The target was cytokinin riboside 5'-monophosphate phosphoribohydrolase from Bacteroidota.

Target sequence (residues cited without a prefix): MLHIGIYCSASTHIDPLFRDSAIKLATWMGQQHLTLINGGSNQGLMAIMSRTIQEQGGHSIGVIPKNFKARGWFSPYTDETVFVDDLSERKDVIKERSDVLVAFPGGIGTLDEFFDAWASFNLGFHDKPILLVNINGFYDPLITFLDSLKTARFTHDFLPNPLTIVHSVDACIDYLSERMTRPA

Starting antibody Fv (heavy chain H: and light chain L:, each numbered sequentially): VH: QVQLVESGGGSVQPGRSLRLSCEASGFKISDYDMHWVRQPPGKGLEWVSSITRYTGFIAYADSVKGRFTISRDNARNSLYLQMNSLRLEDTAFYYCAKEGSEGDSVLGELEYWGQGTLVTVSS VL: QSVLTQPPSASGTPGQRVTISCSGSSSDLDNNFVYWYQQLPGTAPKLLIYRDDQRPSGVPDRFSGSRSGTSASLAISGLRSEDEADYYCAAPLNKRNQPHVFGTGTKVTVL

Predicted structure:
Amino acid sequence: MLHIGIYCSASTHIDPLFRDSAIKLATWMGQQHLTLINGGSNQGLMAIMSRTIQEQGGHSIGVIPKNFKARGWFSPYTDETVFVDDLSERKDVIKERSDVLVAFPGGIGTLDEFFDAWASFNLGFHDKPILLVNINGFYDPLITFLDSLKTARFTHDFLPNPLTIVHSVDACIDYLSERMTRPA
Amino acid sequence: QVQLVESGGGSVQPGRSLRLSCEASGFKISDYDMHWVRQPPGKGLEWVSSITRYTGFIAYADSVKGRFTISRDNARNSLYLQMNSLRLEDTAFYYCAKEGSEGDSVLGELEYWGQGTLVTVSS
Amino acid sequence: QSVLTQPPSASGTPGQRVTISCSGSSSDLDNNFVYWYQQLPGTAPKLLIYRDDQRPSGVPDRFSGSRSGTSASLAISGLRSEDEADYYCAAPLNKRNQPHVFGTGTKVTVL
Repeated sequence: MLHIGIYCSASTHIDPLFRDSAIKLATWMGQQHLTLINGGSNQGLMAIMSRTIQEQGGHSIGVIPKNFKARGWFSPYTDETVFVDDLSERKDVIKERSDVLVAFPGGIGTLDEFFDAWASFNLGFHDKPILLVNINGFYDPLITFLDSLKTARFTHDFLPNPLTIVHSVDACIDYLSERMTRPA
Repeated sequence: QVQLVESGGGSVQPGRSLRLSCEASGFKISDYDMHWVRQPPGKGLEWVSSITRYTGFIAYADSVKGRFTISRDNARNSLYLQMNSLRLEDTAFYYCAKEGSEGDSVLGELEYWGQGTLVTVSS
Repeated sequence: QSVLTQPPSASGTPGQRVTISCSGSSSDLDNNFVYWYQQLPGTAPKLLIYRDDQRPSGVPDRFSGSRSGTSASLAISGLRSEDEADYYCAAPLNKRNQPHVFGTGTKVTVL
């Protein structure tokens, strides 16, 4: 059973384009009986995806700092809840429990998780593939800046390259579908 | 302003059918989870059925499953409850309720309620 | 099926504080917020408190909610005759056949 870690926003009032894209991905994952692993927030795309996957027959795991539980900042739409001490442990648990790591459009927290996953892969701490989902060019400025890091020689091409960039939810689904048929 | 108006209630014999309607104004019903909740006269509230905004996922209370069908018509901005094989214990006021949404947050409150329509099932 | 238990009645004189309890199982309430509805005679329920202790716009601050474990409480300070109503606690549940549970209800009488 494929376990997919998804980094995404907990912000409210998200553009419907990103909401509709998140629903499409989570609907497909639920219909495939896949497992979602995320930060377990009761807000934003994070909450929407957890709810949608449960409604559609999938499994949802939330990884939540203990102090967020005391504040009620966690989703009731989790089949399993993992409580952790801080944000660093949260990132470690999501990486450990996931077969694939997916960065959906989001803010600073999403980028923190994405770069943690990529840097730790490059340093040999895990072997998980990483997918950046660039819906409607949302990540175009970031991708341009990342190219400049190579030009300025602040980084180089690591082999194997863990990162795949896709530009639509359909491409994200195609990528995940292909991995469902591969041996772990 | 948000308003929900139920209709279609009445008196029927056991085993018969009724169709309840709920016309919404001030919001699109497809954008919110919508619920039917009932209250037997002089008694408490009981959740009956819901349809969700994102996937249109439909849920029923065990007491009505197989007999009641929830649906919505986005063009008429209306919610429906088809009630078949009615029983004495289905006698209640039936309320249409809109679940709240603070942005895309999961809140769980039934923010707005209609005034209800009475269904009486008696021999 | 899940149940939230409330006292069937509570009473007070004008100006007094009345408290209504609501209790449920840990499986129903540990990870869920409690909310409260007011039902005036002959009317539909109205949202009074959400997320344990938050007031919607337009609800006077003499209504307050609180939570301790599997027990929730609604308090009415400065009781007024117009507060005479039925009060229901409720919780959203992650159950396909019962996504909401309502309390048994409390009739508040103003003496």

All structures and binding effects here were model predictions, and experiments might show something different.

## Candidate 1

H:F57Y/L:N94Y replaced a CDR-H2 phenylalanine resting against E55 and a CDR-L3 asparagine hydrogen-bonded to Q54. Predicted affinity fell relative to the starting design. The complex could not be modelled reliably, so neither tyrosine could be singled out as the cause, and both were dropped.

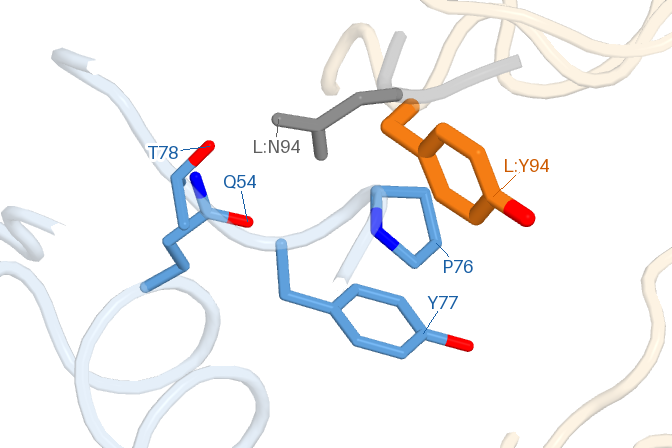
L:N94Y near Q54, P76, Y77 and T78, with the old side chain gray, the new one orange and target residues blue. Here and below, any dashes link polar atoms that lie close in one sampled model; a bond that most other predictions lack is treated as absent in the text.

## Candidate 2

H:V106F enlarged a CDR-H3 residue that touched Y77 and made a backbone-to-backbone hydrogen bond with N42. The predicted effect was positive, and this became the best design so far.

The phenylalanine kept those contacts and also reached A47, I48 and R51 on a target helix, probably filling space that valine had left empty. Nearby, H:D104 gained hydrogen bonds to the backbone of T12, I14 and G44, suggesting a better-seated loop.

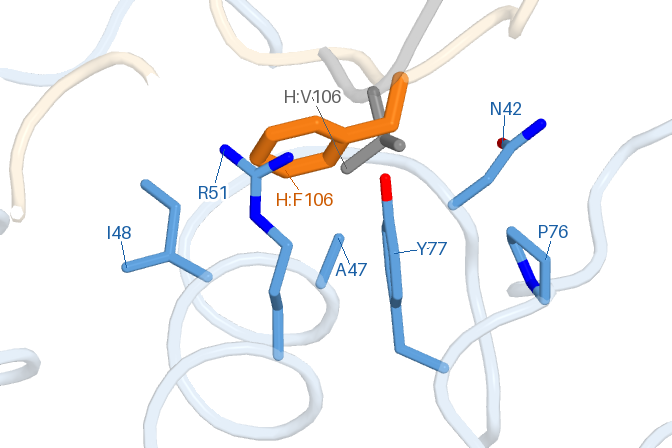
H:V106F among N42, A47, I48, R51 and Y77.

## Candidate 3

H:Y54F/H:D104F altered a CDR-H2 tyrosine lying against R19, I23 and I48, and the aspartate that held those backbone bonds and touched T12 and I48. Predicted affinity fell sharply, and no dependable pose emerged. Both substitutions removed polar groups, but their costs could not be separated, and neither was kept.

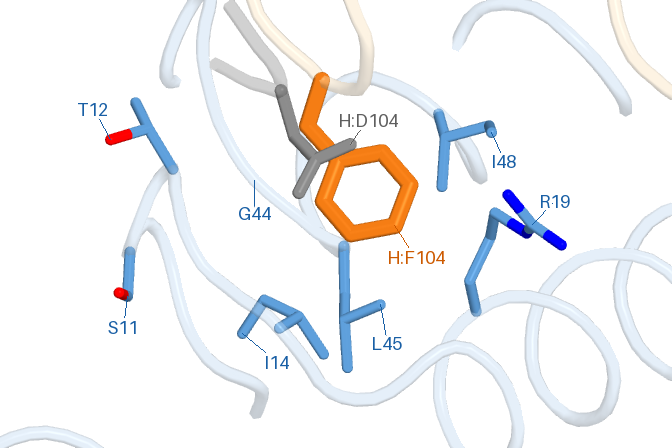
H:D104F near T12, I14, G44 and I48.

## Candidate 4

H:Y54F alone removed only the hydroxyl from the ring beside R19, I23 and I48. The predicted effect was negative, and tyrosine stayed.

Phenylalanine touched the same residues, so local contacts did not explain the decline, although H:D104 lost its bonds to T12 and G44. The fall was smaller than in candidate 3, implying that H:D104F had added harm there.

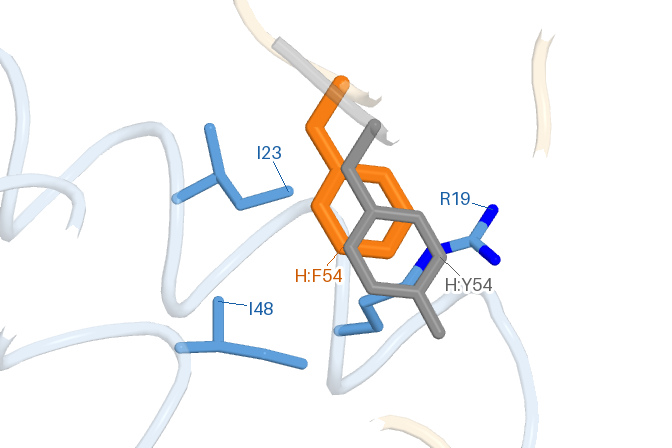
H:Y54F beside R19, I23 and I48.

## Candidate 5

L:P92V/L:N94K changed two CDR-L3 residues: a proline without lasting target contact, and the asparagine, which by now bonded to the T78 backbone. Predicted affinity rose, and both substitutions were carried forward.

Valine settled against P76 and Y77. Lysine kept the backbone bond, added one to T78 and lay along T78 and D79, where its positive charge plausibly suited the acidic side chain. H:T52 also gained a hydrogen bond to E55, and H:E99 one to Y77. Either substitution, or both, could have driven the gain.

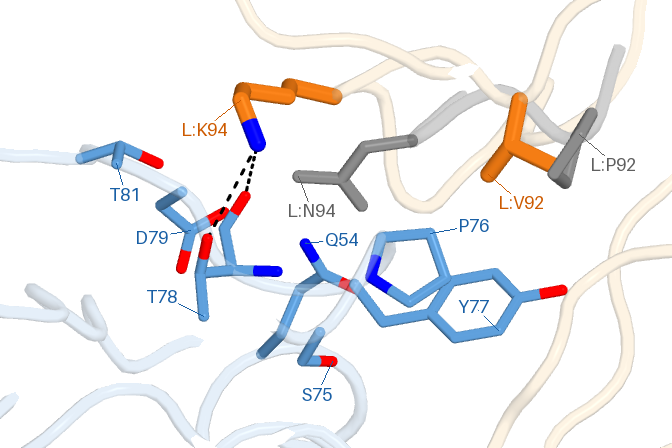
L:P92V/L:N94K alongside P76, Y77, T78 and D79.

## Candidate 6

H:D33N/H:T52V replaced the CDR-H1 aspartate that formed a salt bridge with R51 and the CDR-H2 threonine bonded to E55. The predicted effect was strongly negative, and the pair was discarded.

No trustworthy pose was found. Asparagine lacks aspartate's charge and valine lacks threonine's hydroxyl, so preserving size was probably not enough opposite these charged residues, though either loss might have dominated.

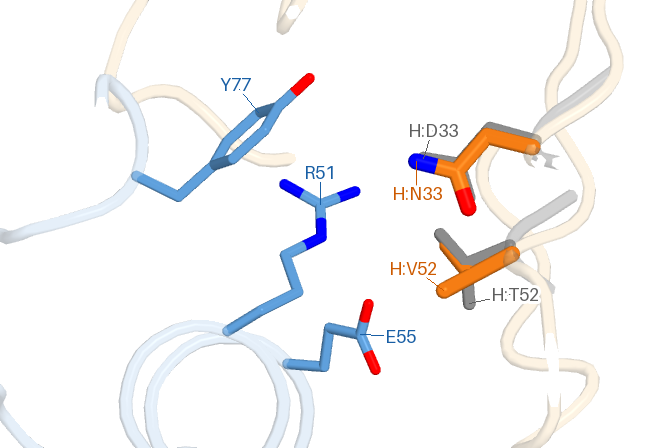
H:D33N/H:T52V near R51, E55 and Y77.

## Candidate 7

H:S105D introduced a negative charge at a CDR-H3 serine that sat against Q43. Predicted affinity dropped steeply, so serine remained.

The aspartate only grazed N42 and Q43, and hydrogen bonds from H:D104 to T12 and from L:R96 to E55 disappeared. A carboxylate is costly to strip of water, and this one had no evident positive partner and an acidic neighbor in H:D104.

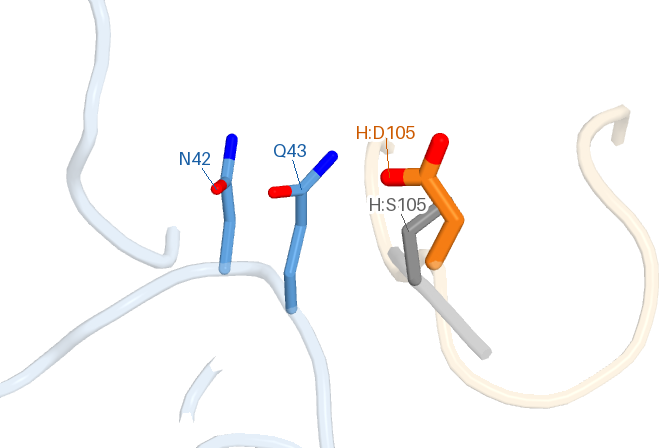
H:S105D beside N42 and Q43.

## Candidate 8

H:Y54M/L:R96Y exchanged the tyrosine against R19, I23 and I48, and a CDR-L3 arginine bonded to the backbone of Q54 and E55. A large fall in predicted affinity ruled the pair out.

The binder's placement was too uncertain to read contacts from. Methionine lacks a flat ring and tyrosine cannot donate hydrogen bonds as arginine does, so either could have been responsible.

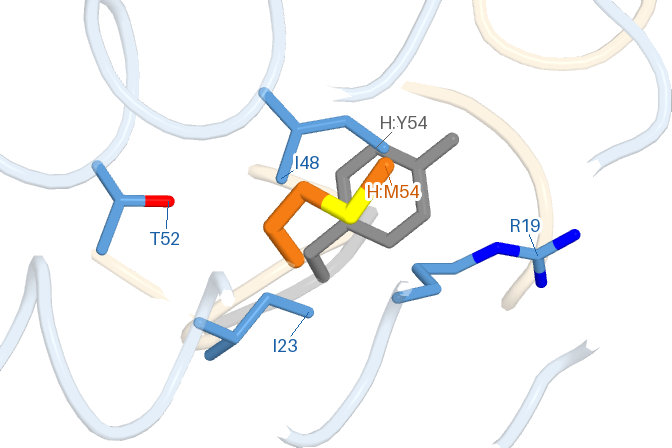
H:Y54M near R19, I23 and I48.

## Candidate 9

H:Y54R/H:S105H changed the same tyrosine along with the serine touching Q43. The predicted effect was strongly negative, and neither was retained.

The complex had no reliable model. Arginine would have brought positive charge near R19 and two hydrophobic isoleucines, a plausible mismatch, but the histidine's share was unknown.

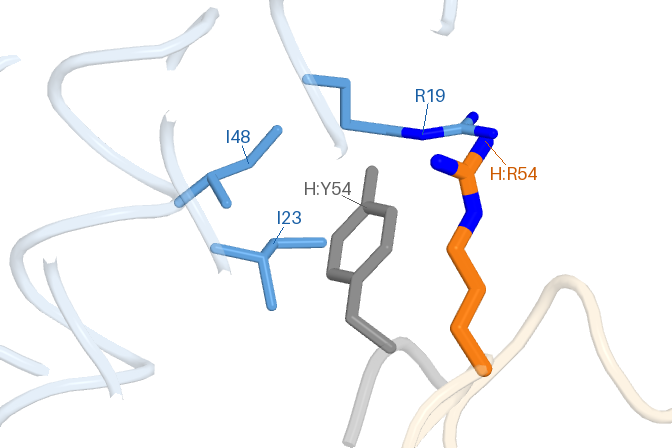
H:Y54R laid onto the earlier design's pose, near R19, I23 and I48.

## Candidate 10

H:F106M/H:L107N replaced the phenylalanine contacting A47, I48, R51 and Y77, and a neighboring leucine that only brushed N42 and P76. Predicted affinity was essentially unchanged, and the best design so far stood.

Methionine, also large and hydrophobic, preserved the ring's contacts, while asparagine hydrogen-bonded to N42. H:D104 traded its bond to T12 for one to H13, and H:S105 left Q43. The substitutions may each have been neutral or may have offset one another.

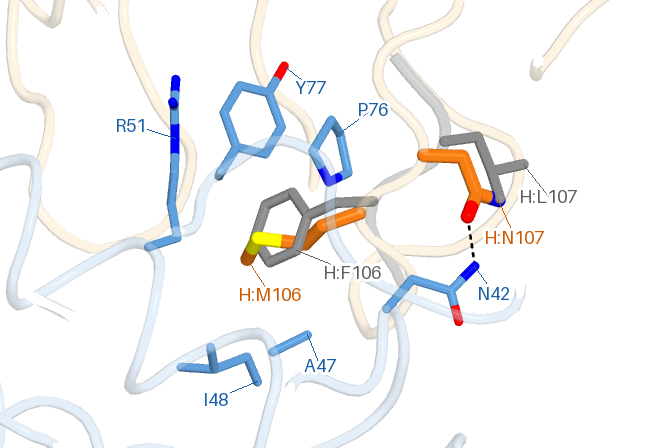
H:F106M/H:L107N among N42, A47, I48, R51 and Y77.

## Candidate 11

L:F33K replaced a CDR-L1 ring that lay against G72, F74 and P76. Predicted affinity fell, and phenylalanine was retained.

Lysine still touched F74 and bonded to the K69 backbone, but lost G72 and P76. L:K94 and L:R96 also lost hydrogen bonds. The new polar contact apparently did not repay the loss of broad nonpolar coverage.

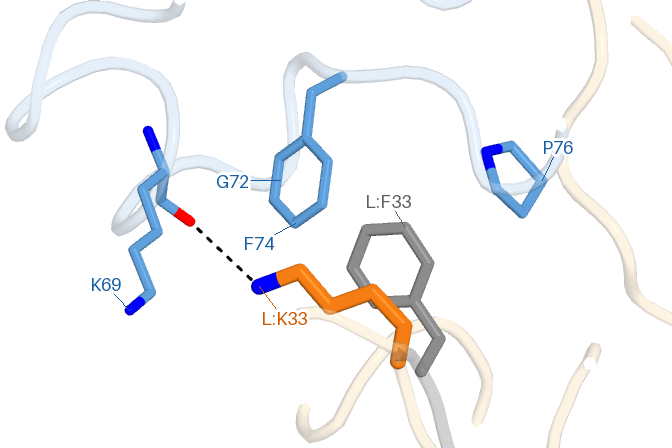
L:F33K near K69, G72, F74 and P76.

## Candidate 12

L:K94I made a hydrophobic residue of the lysine that bonded to T78 and touched D79. The predicted effect was large and negative, so lysine stayed.

Isoleucine touched Q54, Y77 and T78, but the hydrogen bonds and the D79 contact vanished, and H:T52 parted from E55. Since this substitution came alone, it suggested that polar interactions mattered more here than nonpolar contact.

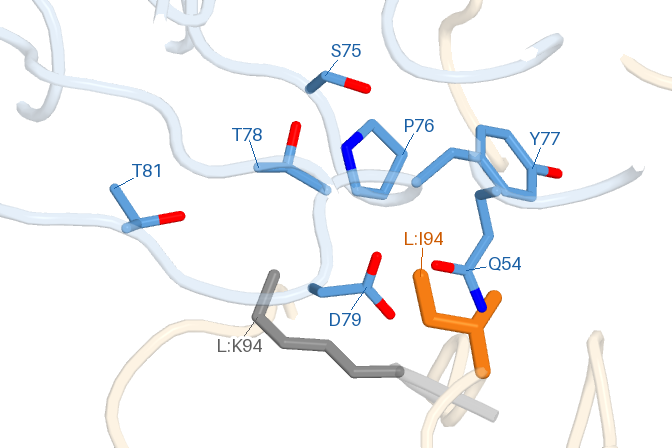
L:K94I near Q54, Y77, T78 and D79.

## Candidate 13

H:E102V/H:F106S changed a CDR-H3 glutamate in faint contact with T12 and the phenylalanine wedged among A47, I48, R51 and Y77. Predicted affinity fell, and both were set aside.

Valine reached Q43, but serine only skimmed R51, P76 and Y77. The loop's bonding shifted, with H:S105 engaging the N42 and G44 backbone while H:D104 lost its bonds to T12, I14 and G44. Lost bulk at H:106 fitted the earlier results, though the valine's role was not isolated.

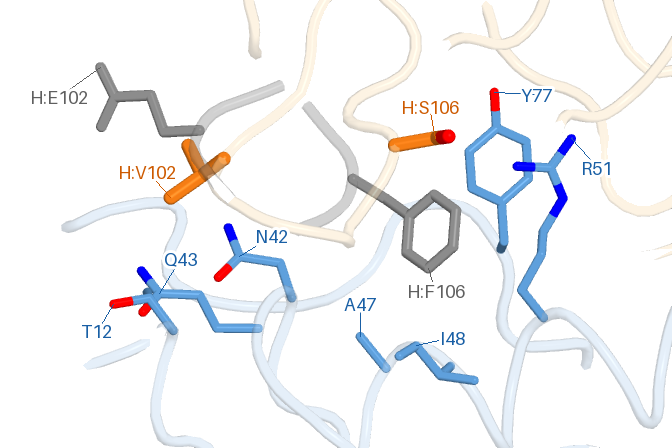
H:E102V/H:F106S near T12, Q43, I48, R51 and Y77.

## Candidate 14

H:F57H/L:F33K replaced the phenylalanine against E55 and the one covering G72, F74 and P76. The predicted effect was strongly negative, and the pair was rejected.

No credible pose was obtained. L:F33K alone had cost less, so the smaller, more polar histidine probably added to the damage.

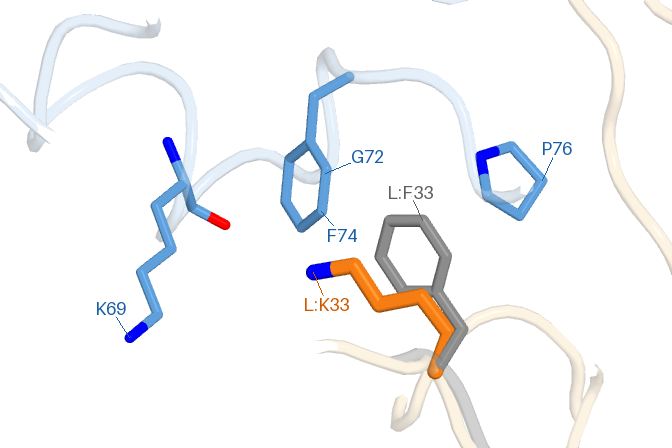
L:F33K laid onto the earlier design's pose, near K69, G72, F74 and P76.

## Candidate 15

L:F33Y/L:V92A added a hydroxyl to the ring on G72, F74 and P76 and shortened the valine on P76 and Y77. Predicted affinity fell, leaving the best design so far in place.

Tyrosine bonded to the K69 backbone but lost P76, alanine made no lasting contact, and H:T52 left E55. Uncovering P76 from both sides was a plausible cause, without implicating either substitution alone.

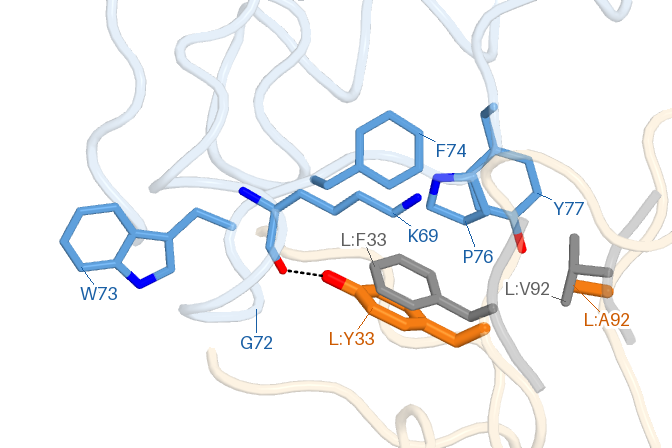
L:F33Y/L:V92A near K69, G72, F74, P76 and Y77.

## Candidate 16

H:S105I/H:L107N replaced the serine against Q43 and the leucine that brushed N42 and P76. Predicted affinity rose, and both were kept.

Isoleucine spanned T12 and Q43, and asparagine again bonded to N42. H:D104 gained a bond to the H13 backbone while losing those to T12 and I14. Added nonpolar contact and a polar partner for N42 could both have helped, as neither substitution was tested alone.

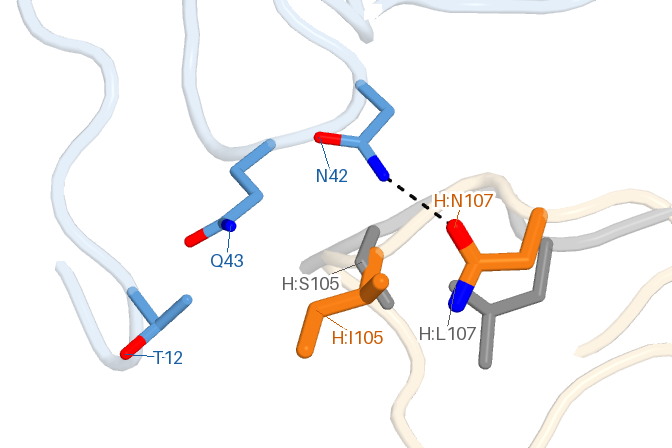
H:S105I/H:L107N beside T12, N42 and Q43.

## The resulting design

Candidate 16 was the best overall, carrying H:S105I/H:V106F/H:L107N/L:P92V/L:N94K. Its predicted affinity was far above that of the starting design, and its interface was modelled with confidence.

Final sequence: VH: QVQLVESGGGSVQPGRSLRLSCEASGFKISDYDMHWVRQPPGKGLEWVSSITRYTGFIAYADSVKGRFTISRDNARNSLYLQMNSLRLEDTAFYYCAKEGSEGDIFNGELEYWGQGTLVTVSS VL: QSVLTQPPSASGTPGQRVTISCSGSSSDLDNNFVYWYQQLPGTAPKLLIYRDDQRPSGVPDRFSGSRSGTSASLAISGLRSEDEADYYCAAVLKKRNQPHVFGTGTKVTVL

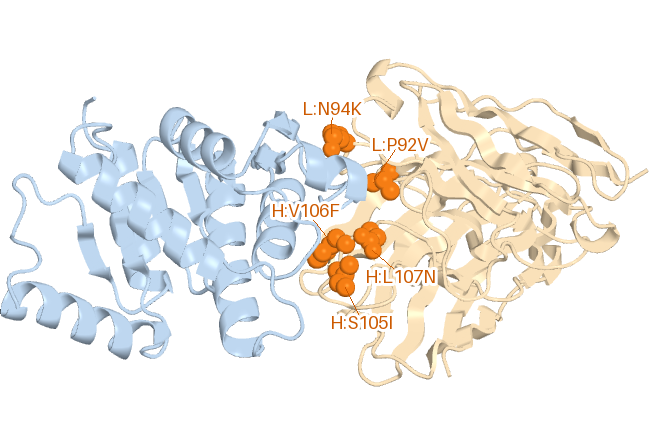
The whole final complex, with the target pale blue, the binder pale orange and side chains that differ from the start as orange spheres.

## What this target wants

The predictions favored a large hydrophobic side chain at H:106, against A47, I48, R51 and Y77. Single substitutions also supported tyrosine at H:54 beside R19, I23 and I48, phenylalanine at L:33 over F74 and P76, and lysine at L:94 by T78 and D79. Valine at L:92, isoleucine at H:105 and asparagine at H:107 were favored as members of pairs.

The modelled interface also relied on H:D33 pairing with R51, H:T52, H:T55 and H:F57 meeting E55, and H:D104 and L:R96 bonding to target backbone, though none was changed alone. The predictions argued against aspartate at H:105, isoleucine at L:94, lysine at L:33, removing the H:Y54 hydroxyl and, less directly, shrinking H:106 or L:92. A new hydrogen bond was a poor guide when it came at the expense of close nonpolar contact.